# Side-chain replacements in a minibinder against a PD(D/E)XK endonuclease domain-containing protein

The target was a PD(D/E)XK endonuclease domain-containing protein from a Chloroflexota bacterium.

Target sequence: MESQMKRDTNLIGDLTEIEVTRALLRSGRRLLKPLASSERYDIAIDNGDGSLTRVQCKTGVLTAGRIVFRVCSTDGRRPRGVPYVGFVDAFAIFCPQNGKSYLVPLSVVANCRTMSALRAVPALNNQKRGIREAAEFEITSK

Starting binder sequence: MDPKRKRIVELAEQILAAGDVDFEKDNPITRFLYNAYKLAMGEPIDPEEIDRLIEEGEEALKEMQ

The predicted pose of the binder on its target:
């Protein structure tokens, strides 16, 4: 039972990285992969001007019209994980329920400790402070 | 799916549907949602913790209403 749940977690993460990588490549971005698995980011975007964007891949769960995702690491030693500030420049989110990927700069969610969310459907009442529309960050083909 | 796990997922959905959650806060609502997310991603939950997590989710939902 635990073994099955562990295998499911690994598969979800593997699929997320694959789908994010595919989406980023199809968008025309140049990608680099760190050699060491100990790096705090999964992939780097080569911006073409001598700078890199360090990207951490996360799975987004679509629920109640929002895509929710983790913004901390899963270091098992700490109850709330370890923050990515200083090590990561953006999250790339794959949402299995809608098949879309999103590139979210860390600054958009810098004040969140564990989780954040994007609104996957337009706000019904022109509300919304603090929650950004997912469409603003969608990774689209070129 | 295990009925208790299904209940936790339902509570998370109900909380999110009830109103805007301030993810910048560290409070019972955001703590419950984080644990529900971990469960949704397949992280194992100690059976002794499941009942407590359900109670926390029910309390968080009441605070949203």
């Amino acid at each position: 039972m635990e073994s099955q749940m562990k295998r499911d977690t690994n598969l979800i993460g593997d699929l997320t990285e694959i789908e994010v990588t595919r989406a980023l490549l199809r968008s025309g971005r140049r990608l680099l992969k760190p050699l060491a698995s100990s790096e705090r980011y999964d992939i780097a975007i080569d911006n073409g001007d001598g700078s890199l964007t360090r990207v951490q891949c996360k799975t987004g769960v679509l629920t109640a019209g929002r895509i929710v995702f983790r913004v901390c690491s899963t270091d098992g030693r700490r109850p709330r994980g370890v923050p990515y500030v200083g090590f990561v420049d953006a999250f790339a989110i794959f949402c299995p329920q809608n098949g879309k990927s999103y590139l979210v700069p860390l600054s958009v969610v810098a004040n969140c400790r564990t989780m954040s969310a994007l609104r996957a459907v337009p706000a019904l009442n022109n509300q919304k402070r603090g929650i950004r529309e997912a469409a603003e960050f969608e990774i689209t083909s070129k | 799916m295990d009925p208790k796990r299904k209940r936790i997922v339902e509570l998370a959905e109900q909380i999110l549907a009830a109103g805007d959650v301030d993810f910048e806060k560290d409070n019972p609502i955001t703590r419950f949602l984080y644990n529900a997310y971990k469960l949704a991603m397949g992280e194992p939950i100690d059976p002794e913790e499941i009942d407590r997590l359900i109670e926390e989710g029910e309390e968080a939902l009441k605070e949203m209403q």

All structures and binding outcomes described here came from computation, not from experiment.

## Round 1: Ala40 to His

Predicted binding of the target after replacing binder Ala40 with His remained comparable to that of the starting design, which stayed the current lead. Ala40, in helix 2, had no stable target contact, whereas the larger histidine reached target Val61. Binder Tyr37 meanwhile lost its packing against target Val68 and Phe69, which may have offset the gain.

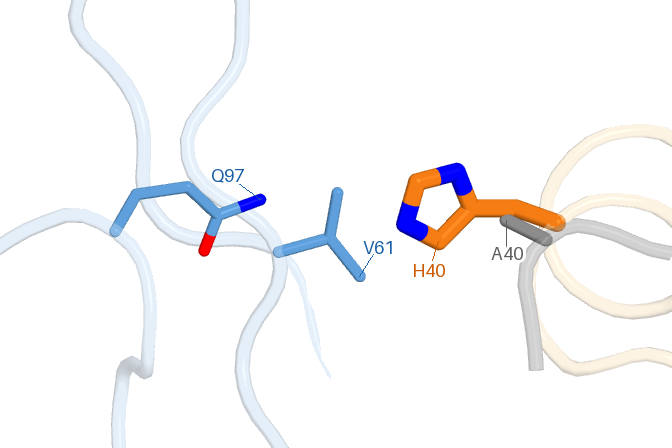
Binder Ala40 to His near target Val61 and Gln97, with the old side chain in gray, the new one in orange and target residues in blue. In every panel, a dashed line is a polar contact in that particular model; the text goes by what most predictions agree on, which may be fewer bonds.

## Round 2: Phe23 to Tyr

In silico, the affinity of the Phe23 to Tyr variant declined sharply relative to the current lead. Phe23, in a binder loop, had rested against target Met115, Ser116 and Ala117, but the variant could not be placed reliably on the target. Tyrosine adds only a hydroxyl, so the site may lack room or a hydrogen-bond partner at the ring's tip.

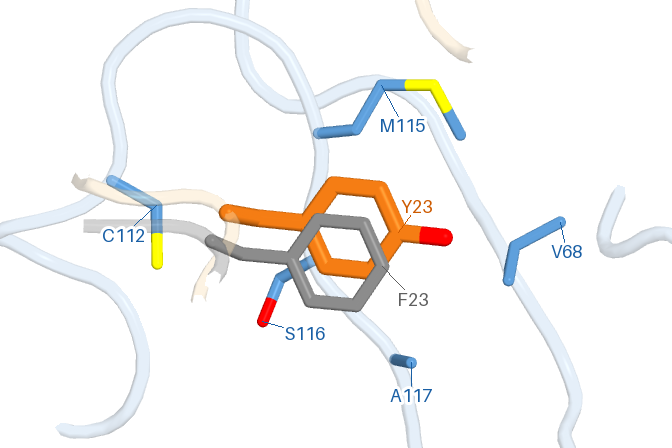
Binder Phe23 to Tyr, overlaid on the earlier design's pose, with target Val68, Cys112, Met115, Ser116 and Ala117.

## Round 3: Glu24 to Lys and Lys38 to Glu

Grafting Glu24 to Lys and Lys38 to Glu onto the current lead greatly loosened its predicted grip on the target. The binder's loop residue Glu24 had lain against target Asn111, and Lys38 in helix 2 had grazed target Arg70. The variant had no dependable binding mode. A lysine near target Arg113 may have been repelled, but neither charge reversal was tested alone.

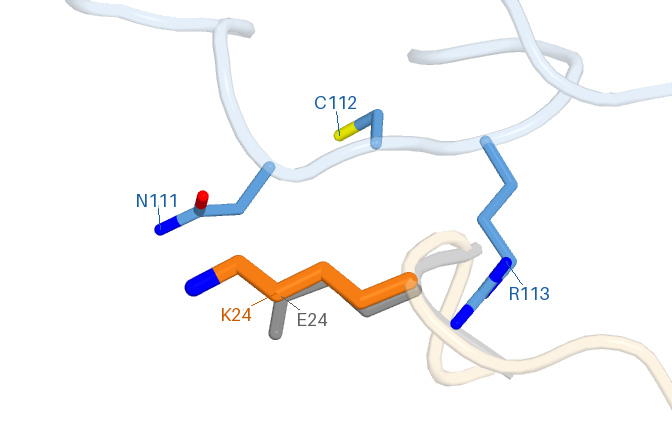
Binder Glu24 to Lys beside target Asn111, Cys112 and Arg113.

## Round 4: Val9 to Ile, Asn27 to Asp and Ala40 to His

Compared with the current lead, the variant combining Val9 to Ile, Asn27 to Asp and Ala40 to His was predicted to bind better, and all three replacements were carried forward. Binder His40 again met target Val61, while positions 9 (helix 1) and 27 (loop) had no lasting target contact before or after. Binder Leu16 gained packing against target Arg66, as did binder Asp26 against target Arg80, although binder Asp20 lost its salt bridge to Arg66.

Because His40 alone had been neutral, the gain probably required at least one of the other replacements, perhaps acting through the binder's own conformation.

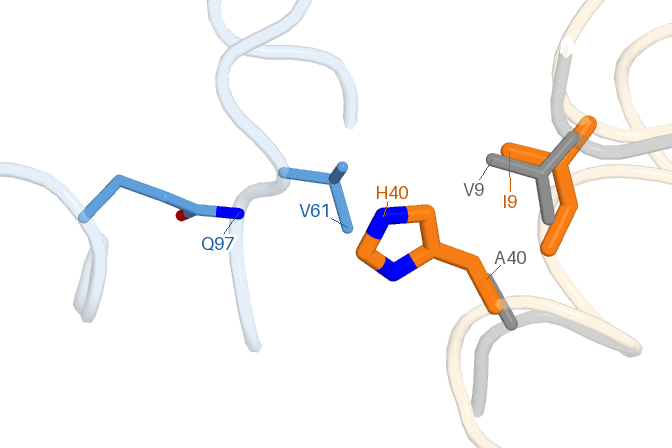
Binder Ala40 to His and Val9 to Ile, shown with target Val61 and Gln97.

## Round 5: Met41 to Phe

Once Met41 was changed to Phe, the modelled interaction was weaker than in the current lead. This helix 2 methionine had fitted against target Ile12 and Thr59. Phenylalanine kept Thr59, exchanged Ile12 for Val61 and made a backbone hydrogen bond to target Thr9. However, binder Tyr37 lost its hydrogen bond to the target's Thr59 backbone and its packing against Arg70, suggesting that the rigid ring disturbed a neighbor that the flexible methionine had accommodated.

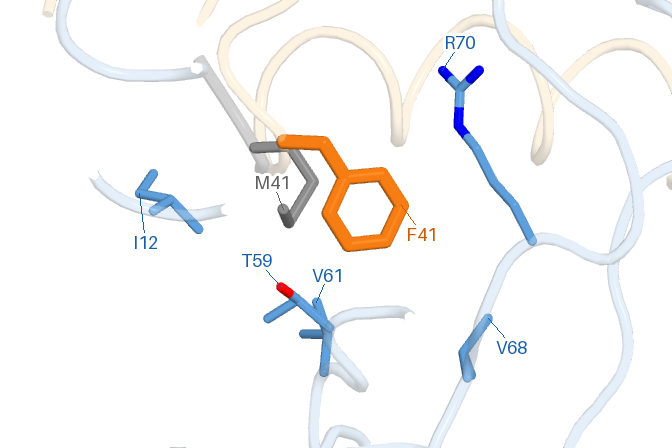
Binder Met41 to Phe among target Ile12, Thr59, Val61, Val68 and Arg70.

## Round 6: Tyr34 to Arg, Glu43 to Leu and Pro44 to Ile

Predicted binding after Tyr34 to Arg, Glu43 to Leu and Pro44 to Ile deteriorated severely against the current lead, and no convincing complex emerged. Binder Tyr34, in helix 2, had nestled among target Arg70, Cys72, Arg80, Thr114 and Met115. In the following loop, Glu43 had contacted target Thr9 and formed a salt bridge with Arg70, while Pro44 had skimmed target Met5. Adding a positive charge among arginines while removing a negative one was plausibly unfavorable, though the individual effects were not separated.

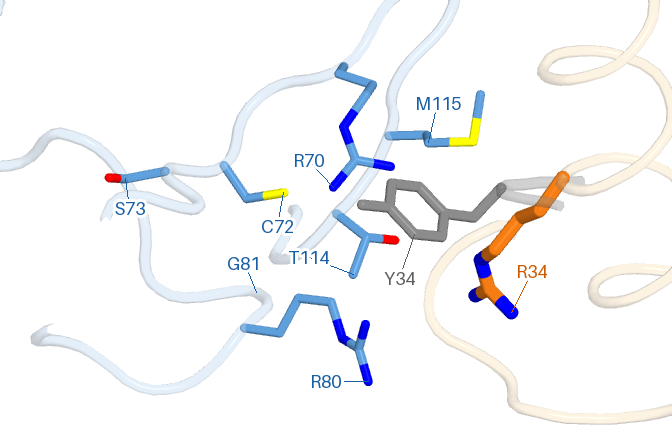
Binder Tyr34 to Arg with target residues including Arg70, Cys72, Arg80, Thr114 and Met115.

## Round 7: Phe23 to Ile

The computed affinity of the Phe23 to Ile variant declined relative to the current lead. Isoleucine kept target Met115 and Ser116 but traded Ala117 for Val68. Binder Leu16 shifted its backbone hydrogen bond from target Arg66 to Gln127, and binder Asp20 engaged target Arg129. Binder Glu24 and Asp26 lost packing against target Asn111 and Arg80, respectively. The branched side chain apparently seated the loop less well than the flat ring.

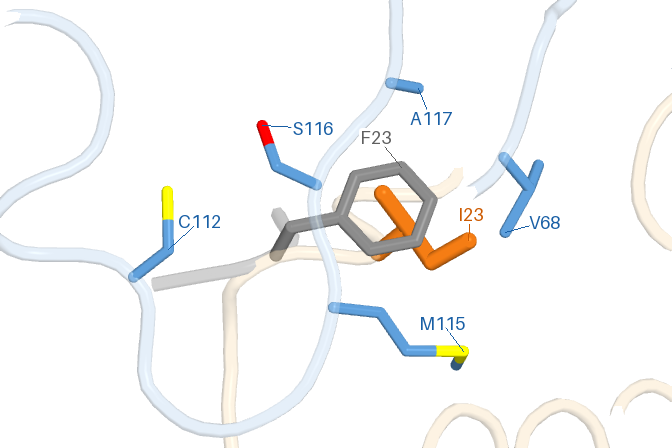
Binder Phe23 to Ile with target Val68, Cys112, Met115, Ser116 and Ala117.

## Round 8: Tyr34 to Asn

Introducing Tyr34 to Asn into the current lead loosened its predicted hold on the target. Asparagine hydrogen-bonded to target Arg70 and still touched Met115, but gave up Cys72, Arg80 and Thr114. Elsewhere, binder Ala17 and Asp20 gained hydrogen bonds to target Asn126 and Arg129, while binder Gly42 lost its bond to target Thr9. The new polar contacts seemed unable to replace the ring's broad packing surface.

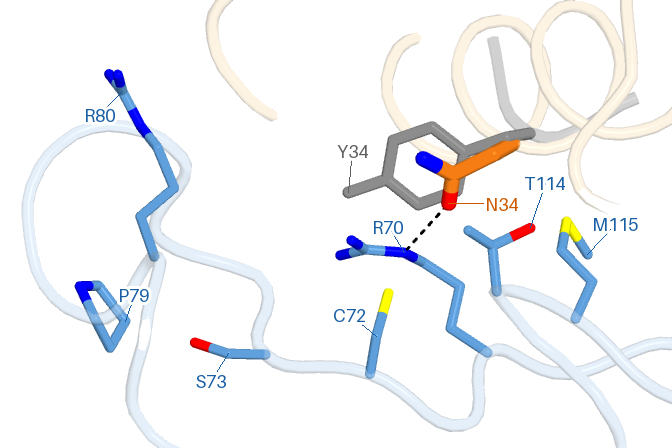
Binder Tyr34 to Asn with target residues including Arg70, Cys72, Arg80, Thr114 and Met115.

## Round 9: Arg31 to Glu

Set against the current lead, Arg31 to Glu gave roughly equivalent predicted binding and was not retained. Binder Arg31, in helix 2, had sat close to the like-charged target Arg80. Glutamate removed that pairing but formed no stable contact of its own. Packing was also lost between binder Leu16 and target Arg66 and between binder Asp26 and target Arg80. Relieving the apparent repulsion was not sufficient here.

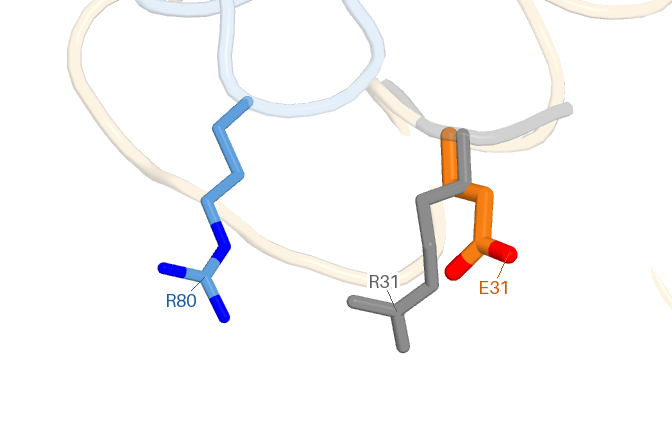
Binder Arg31 to Glu near target Arg80.

## Round 10: Glu13 to Met and Val21 to Thr

Once Glu13 to Met and Val21 to Thr were made, the predicted interaction was far weaker than in the current lead. Binder position 13, in helix 1, only brushed target Thr63 and Ala64 with either side chain. In the loop, Thr21 made marginal contact with target Arg66, where valine had made no steady contact. Binder Asp20 even gained salt bridges to target Arg66 and Arg119, while binder Asp26 lost packing against target Arg80. These contacts did not explain so large a decline.

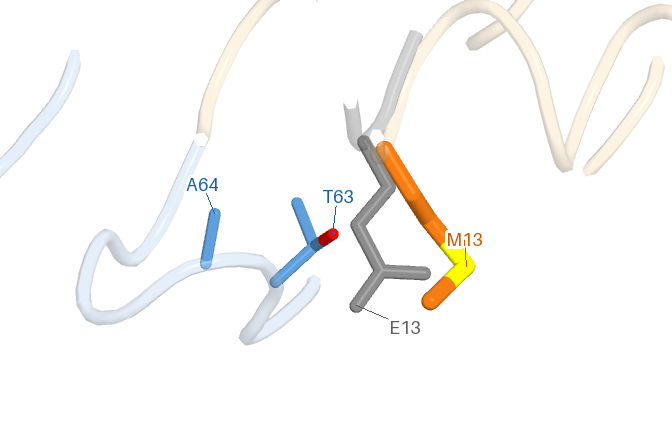
Binder Glu13 to Met beside target Thr63 and Ala64.

## Round 11: Phe23 to Trp, Tyr34 to Arg and Tyr37 to Phe

Modelled binding after Phe23 to Trp, Tyr34 to Arg and Tyr37 to Phe deteriorated greatly from the current lead, leaving the binder's placement uncertain. Binder Tyr37, in helix 2, had hydrogen-bonded to the target's Thr59 backbone and lain against Val61, Arg70 and Met115. Phenylalanine lacks the hydroxyl that probably made that bond, tryptophan may have crowded the Phe23 site, and Arg34 again put positive charge near target arginines. No single replacement could be blamed.

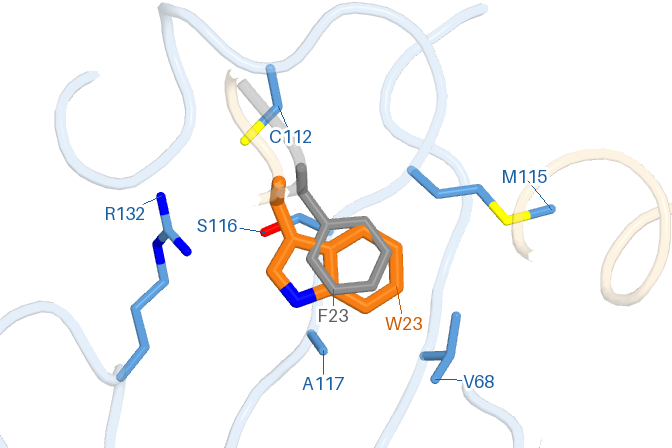
Binder Phe23 to Trp with target Val68, Cys112, Met115, Ser116, Ala117 and Arg132.

## Round 12: Arg31 to Lys and Leu39 to Ile

In silico, the affinity of the variant with Arg31 to Lys and Leu39 to Ile improved over the current lead, and both helix 2 replacements were kept. Unlike arginine, binder Lys31 made no close approach to target Arg80, and position 39 had no persistent target contact in either form. The same packing was lost as in round 9. Reduced repulsion may have helped, but Glu31 had also removed it without benefit, so Ile39 or an effect within the binder may have mattered.

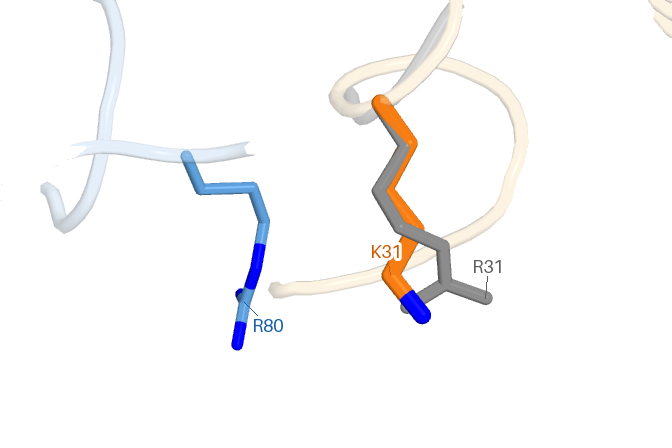
Binder Arg31 to Lys near target Arg80.

## Round 13: Tyr34 to Phe

Grafting Tyr34 to Phe onto the current lead left its predicted grip essentially unchanged, so tyrosine stayed. Phenylalanine preserved the contacts with target Arg70, Cys72, Thr114 and Met115 but lost Arg80. Binder Asp26 gained a salt bridge to target Arg113, binder Tyr37 regained target Val68 and Phe69, and binder Asp20 lost contact with target Lys128. Together with the asparagine result, this suggested that the ring mattered more than its hydroxyl.

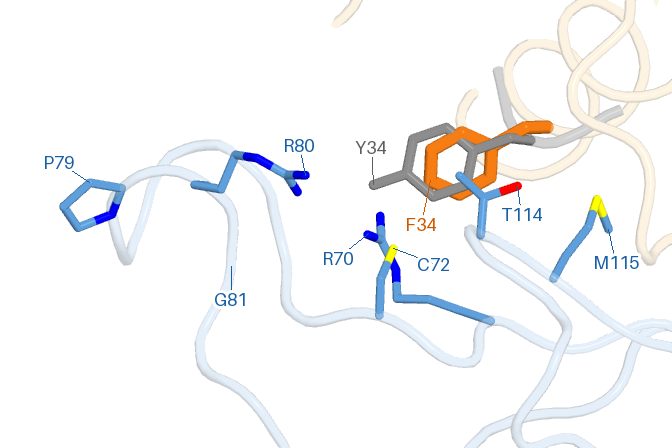
Binder Tyr34 to Phe with target residues including Arg70, Cys72, Arg80, Thr114 and Met115.

## Round 14: Met1 to Phe, Arg5 to Asn and Gly19 to Pro

Relative to the current lead, the combination of Met1 to Phe, Arg5 to Asn and Gly19 to Pro was predicted to bind worse. Binder positions 1 (N-terminus) and 5 (helix 1) remained without steady target contacts. In the loop, Gly19 had lightly touched target Arg66, and proline grazed Arg119 as well. Binder Leu16 and Ala18 gained contacts with target Val68 and Arg66, respectively, while binder Asp20 lost target Lys128. Proline may have restricted a loop that relied on glycine's flexibility, but it was not tested alone.

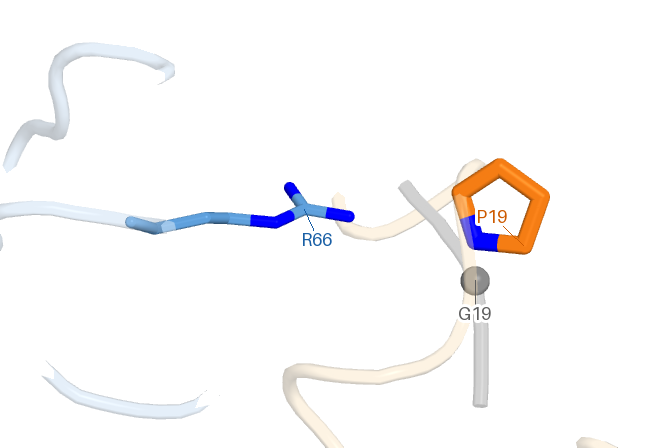
Binder Gly19 to Pro beside target Arg66.

## Round 15: Phe23 to Leu

Once Phe23 was replaced with Leu in the current lead, the computed interaction was weakened. Leucine touched the same target residues, Met115, Ser116 and Ala117, so the contacts alone did not account for the decline. The aromatic ring probably matched this surface more closely than the smaller aliphatic side chain.

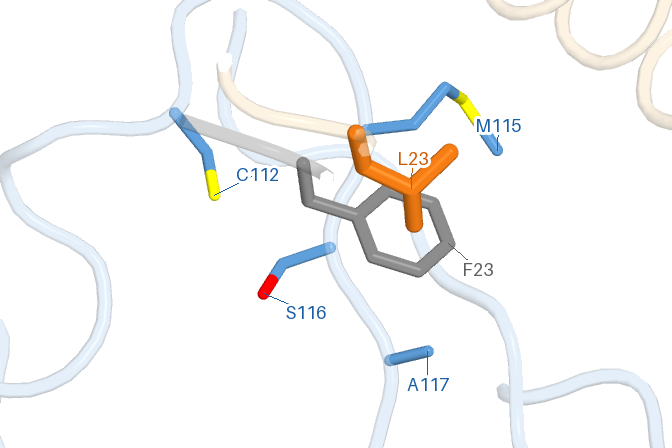
Binder Phe23 to Leu with target Cys112, Met115, Ser116 and Ala117.

## Round 16: Phe32 to Leu

Predicted binding after Phe32 to Leu improved over the current lead, and the replacement was carried forward. Neither side chain at this helix 2 position engaged the target consistently. However, binder Phe23 gained packing against target Cys112 and a backbone-to-backbone hydrogen bond with Arg113. Binder Gly19 gained a backbone hydrogen bond to target Arg66, while binder Asp20 lost target Lys128. The smaller residue may have let the loop settle more closely onto the target.

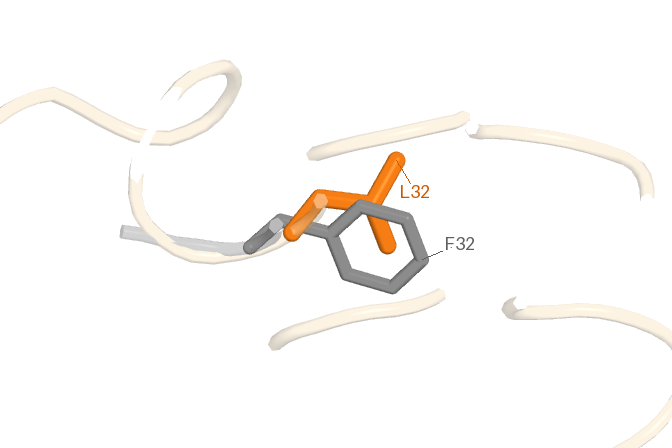
Binder Phe32 to Leu, with no target residue near enough to be drawn.

## Round 17: Phe23 to Asn, Tyr34 to Asn and Tyr37 to Met

In silico, the affinity of the variant with Phe23 to Asn, Tyr34 to Asn and Tyr37 to Met fell far below that of the current lead, and no reliable bound arrangement was found. The binder's three rings had all contacted target Met115, with Tyr37 also covering target Val61, Val68, Phe69 and Arg70. Removing them together probably dismantled the core of the interface, although the share due to Met37 was unknown.

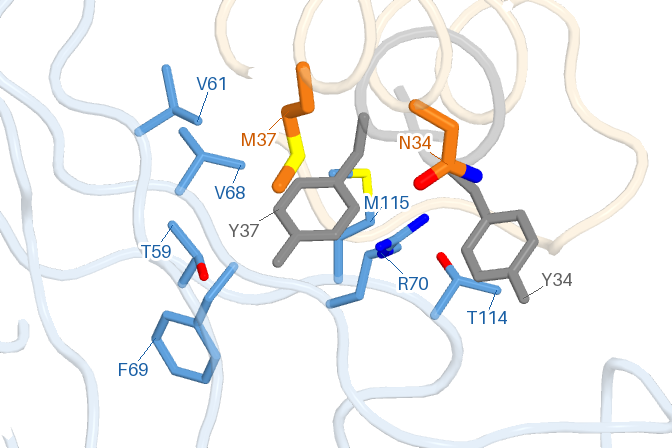
Binder Tyr37 to Met and Tyr34 to Asn with target Thr59, Val61, Val68, Phe69, Arg70, Thr114 and Met115.

## Round 18: Thr30 to His

Adding Thr30 to His to the current lead loosened its modelled grip. Binder Thr30, in helix 2, had only just reached target Thr114. Histidine hydrogen-bonded to that residue and pressed against both it and Met115, but binder Asp26 lost its salt bridge to target Arg80. That loss may have outweighed the new contacts.

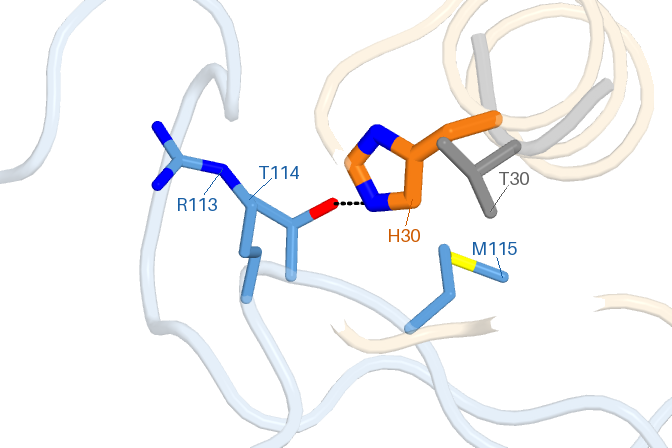
Binder Thr30 to His beside target Arg113, Thr114 and Met115.

## The resulting design and the target's preferences

The best design overall came from round 16 and carried Val9 to Ile, Asn27 to Asp, Arg31 to Lys, Phe32 to Leu, Leu39 to Ile and Ala40 to His. It was predicted to bind far better than the starting design, with a confidently modelled interface.

Final binder sequence: MDPKRKRIIELAEQILAAGDVDFEKDDPITKLLYNAYKIHMGEPIDPEEIDRLIEEGEEALKEMQ

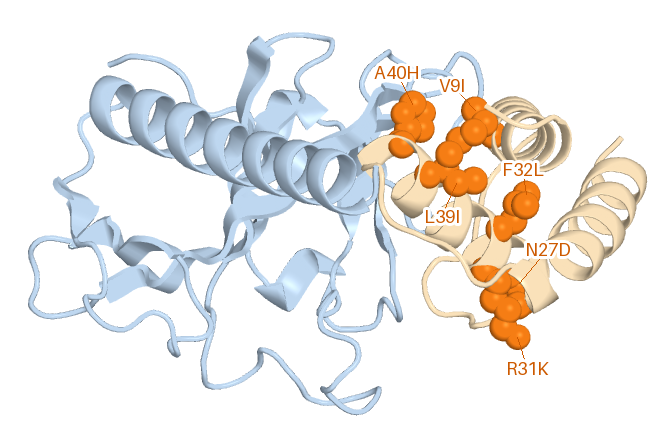
The whole final complex, with the target in pale blue, the binder in pale orange and side chains that differ from the start as orange spheres.

The predictions favored a binder with aromatic side chains at positions 23, 34 and 37, gathered around target Met115. Position 23 preferred phenylalanine to tyrosine, isoleucine or leucine, and position 34 accepted tyrosine or phenylalanine. Tyr37 combined broad packing with a hydrogen bond to the target's Thr59 backbone, though it was never replaced alone. Around this core, the favored binder kept a flexible Met41, a small Thr30, Gly19 in the loop, and acidic Asp26 and Glu43 paired with target Arg80 and Arg70.

The predictions disfavored a small polar residue at binder position 34, histidine at 30, phenylalanine at 41, and combinations that added positive charge at 24 or 34, near the target's arginines. Extra contacts did not reliably mean better predicted binding. The favored route left the aromatic core intact and made mostly conservative replacements at positions without steady target contact.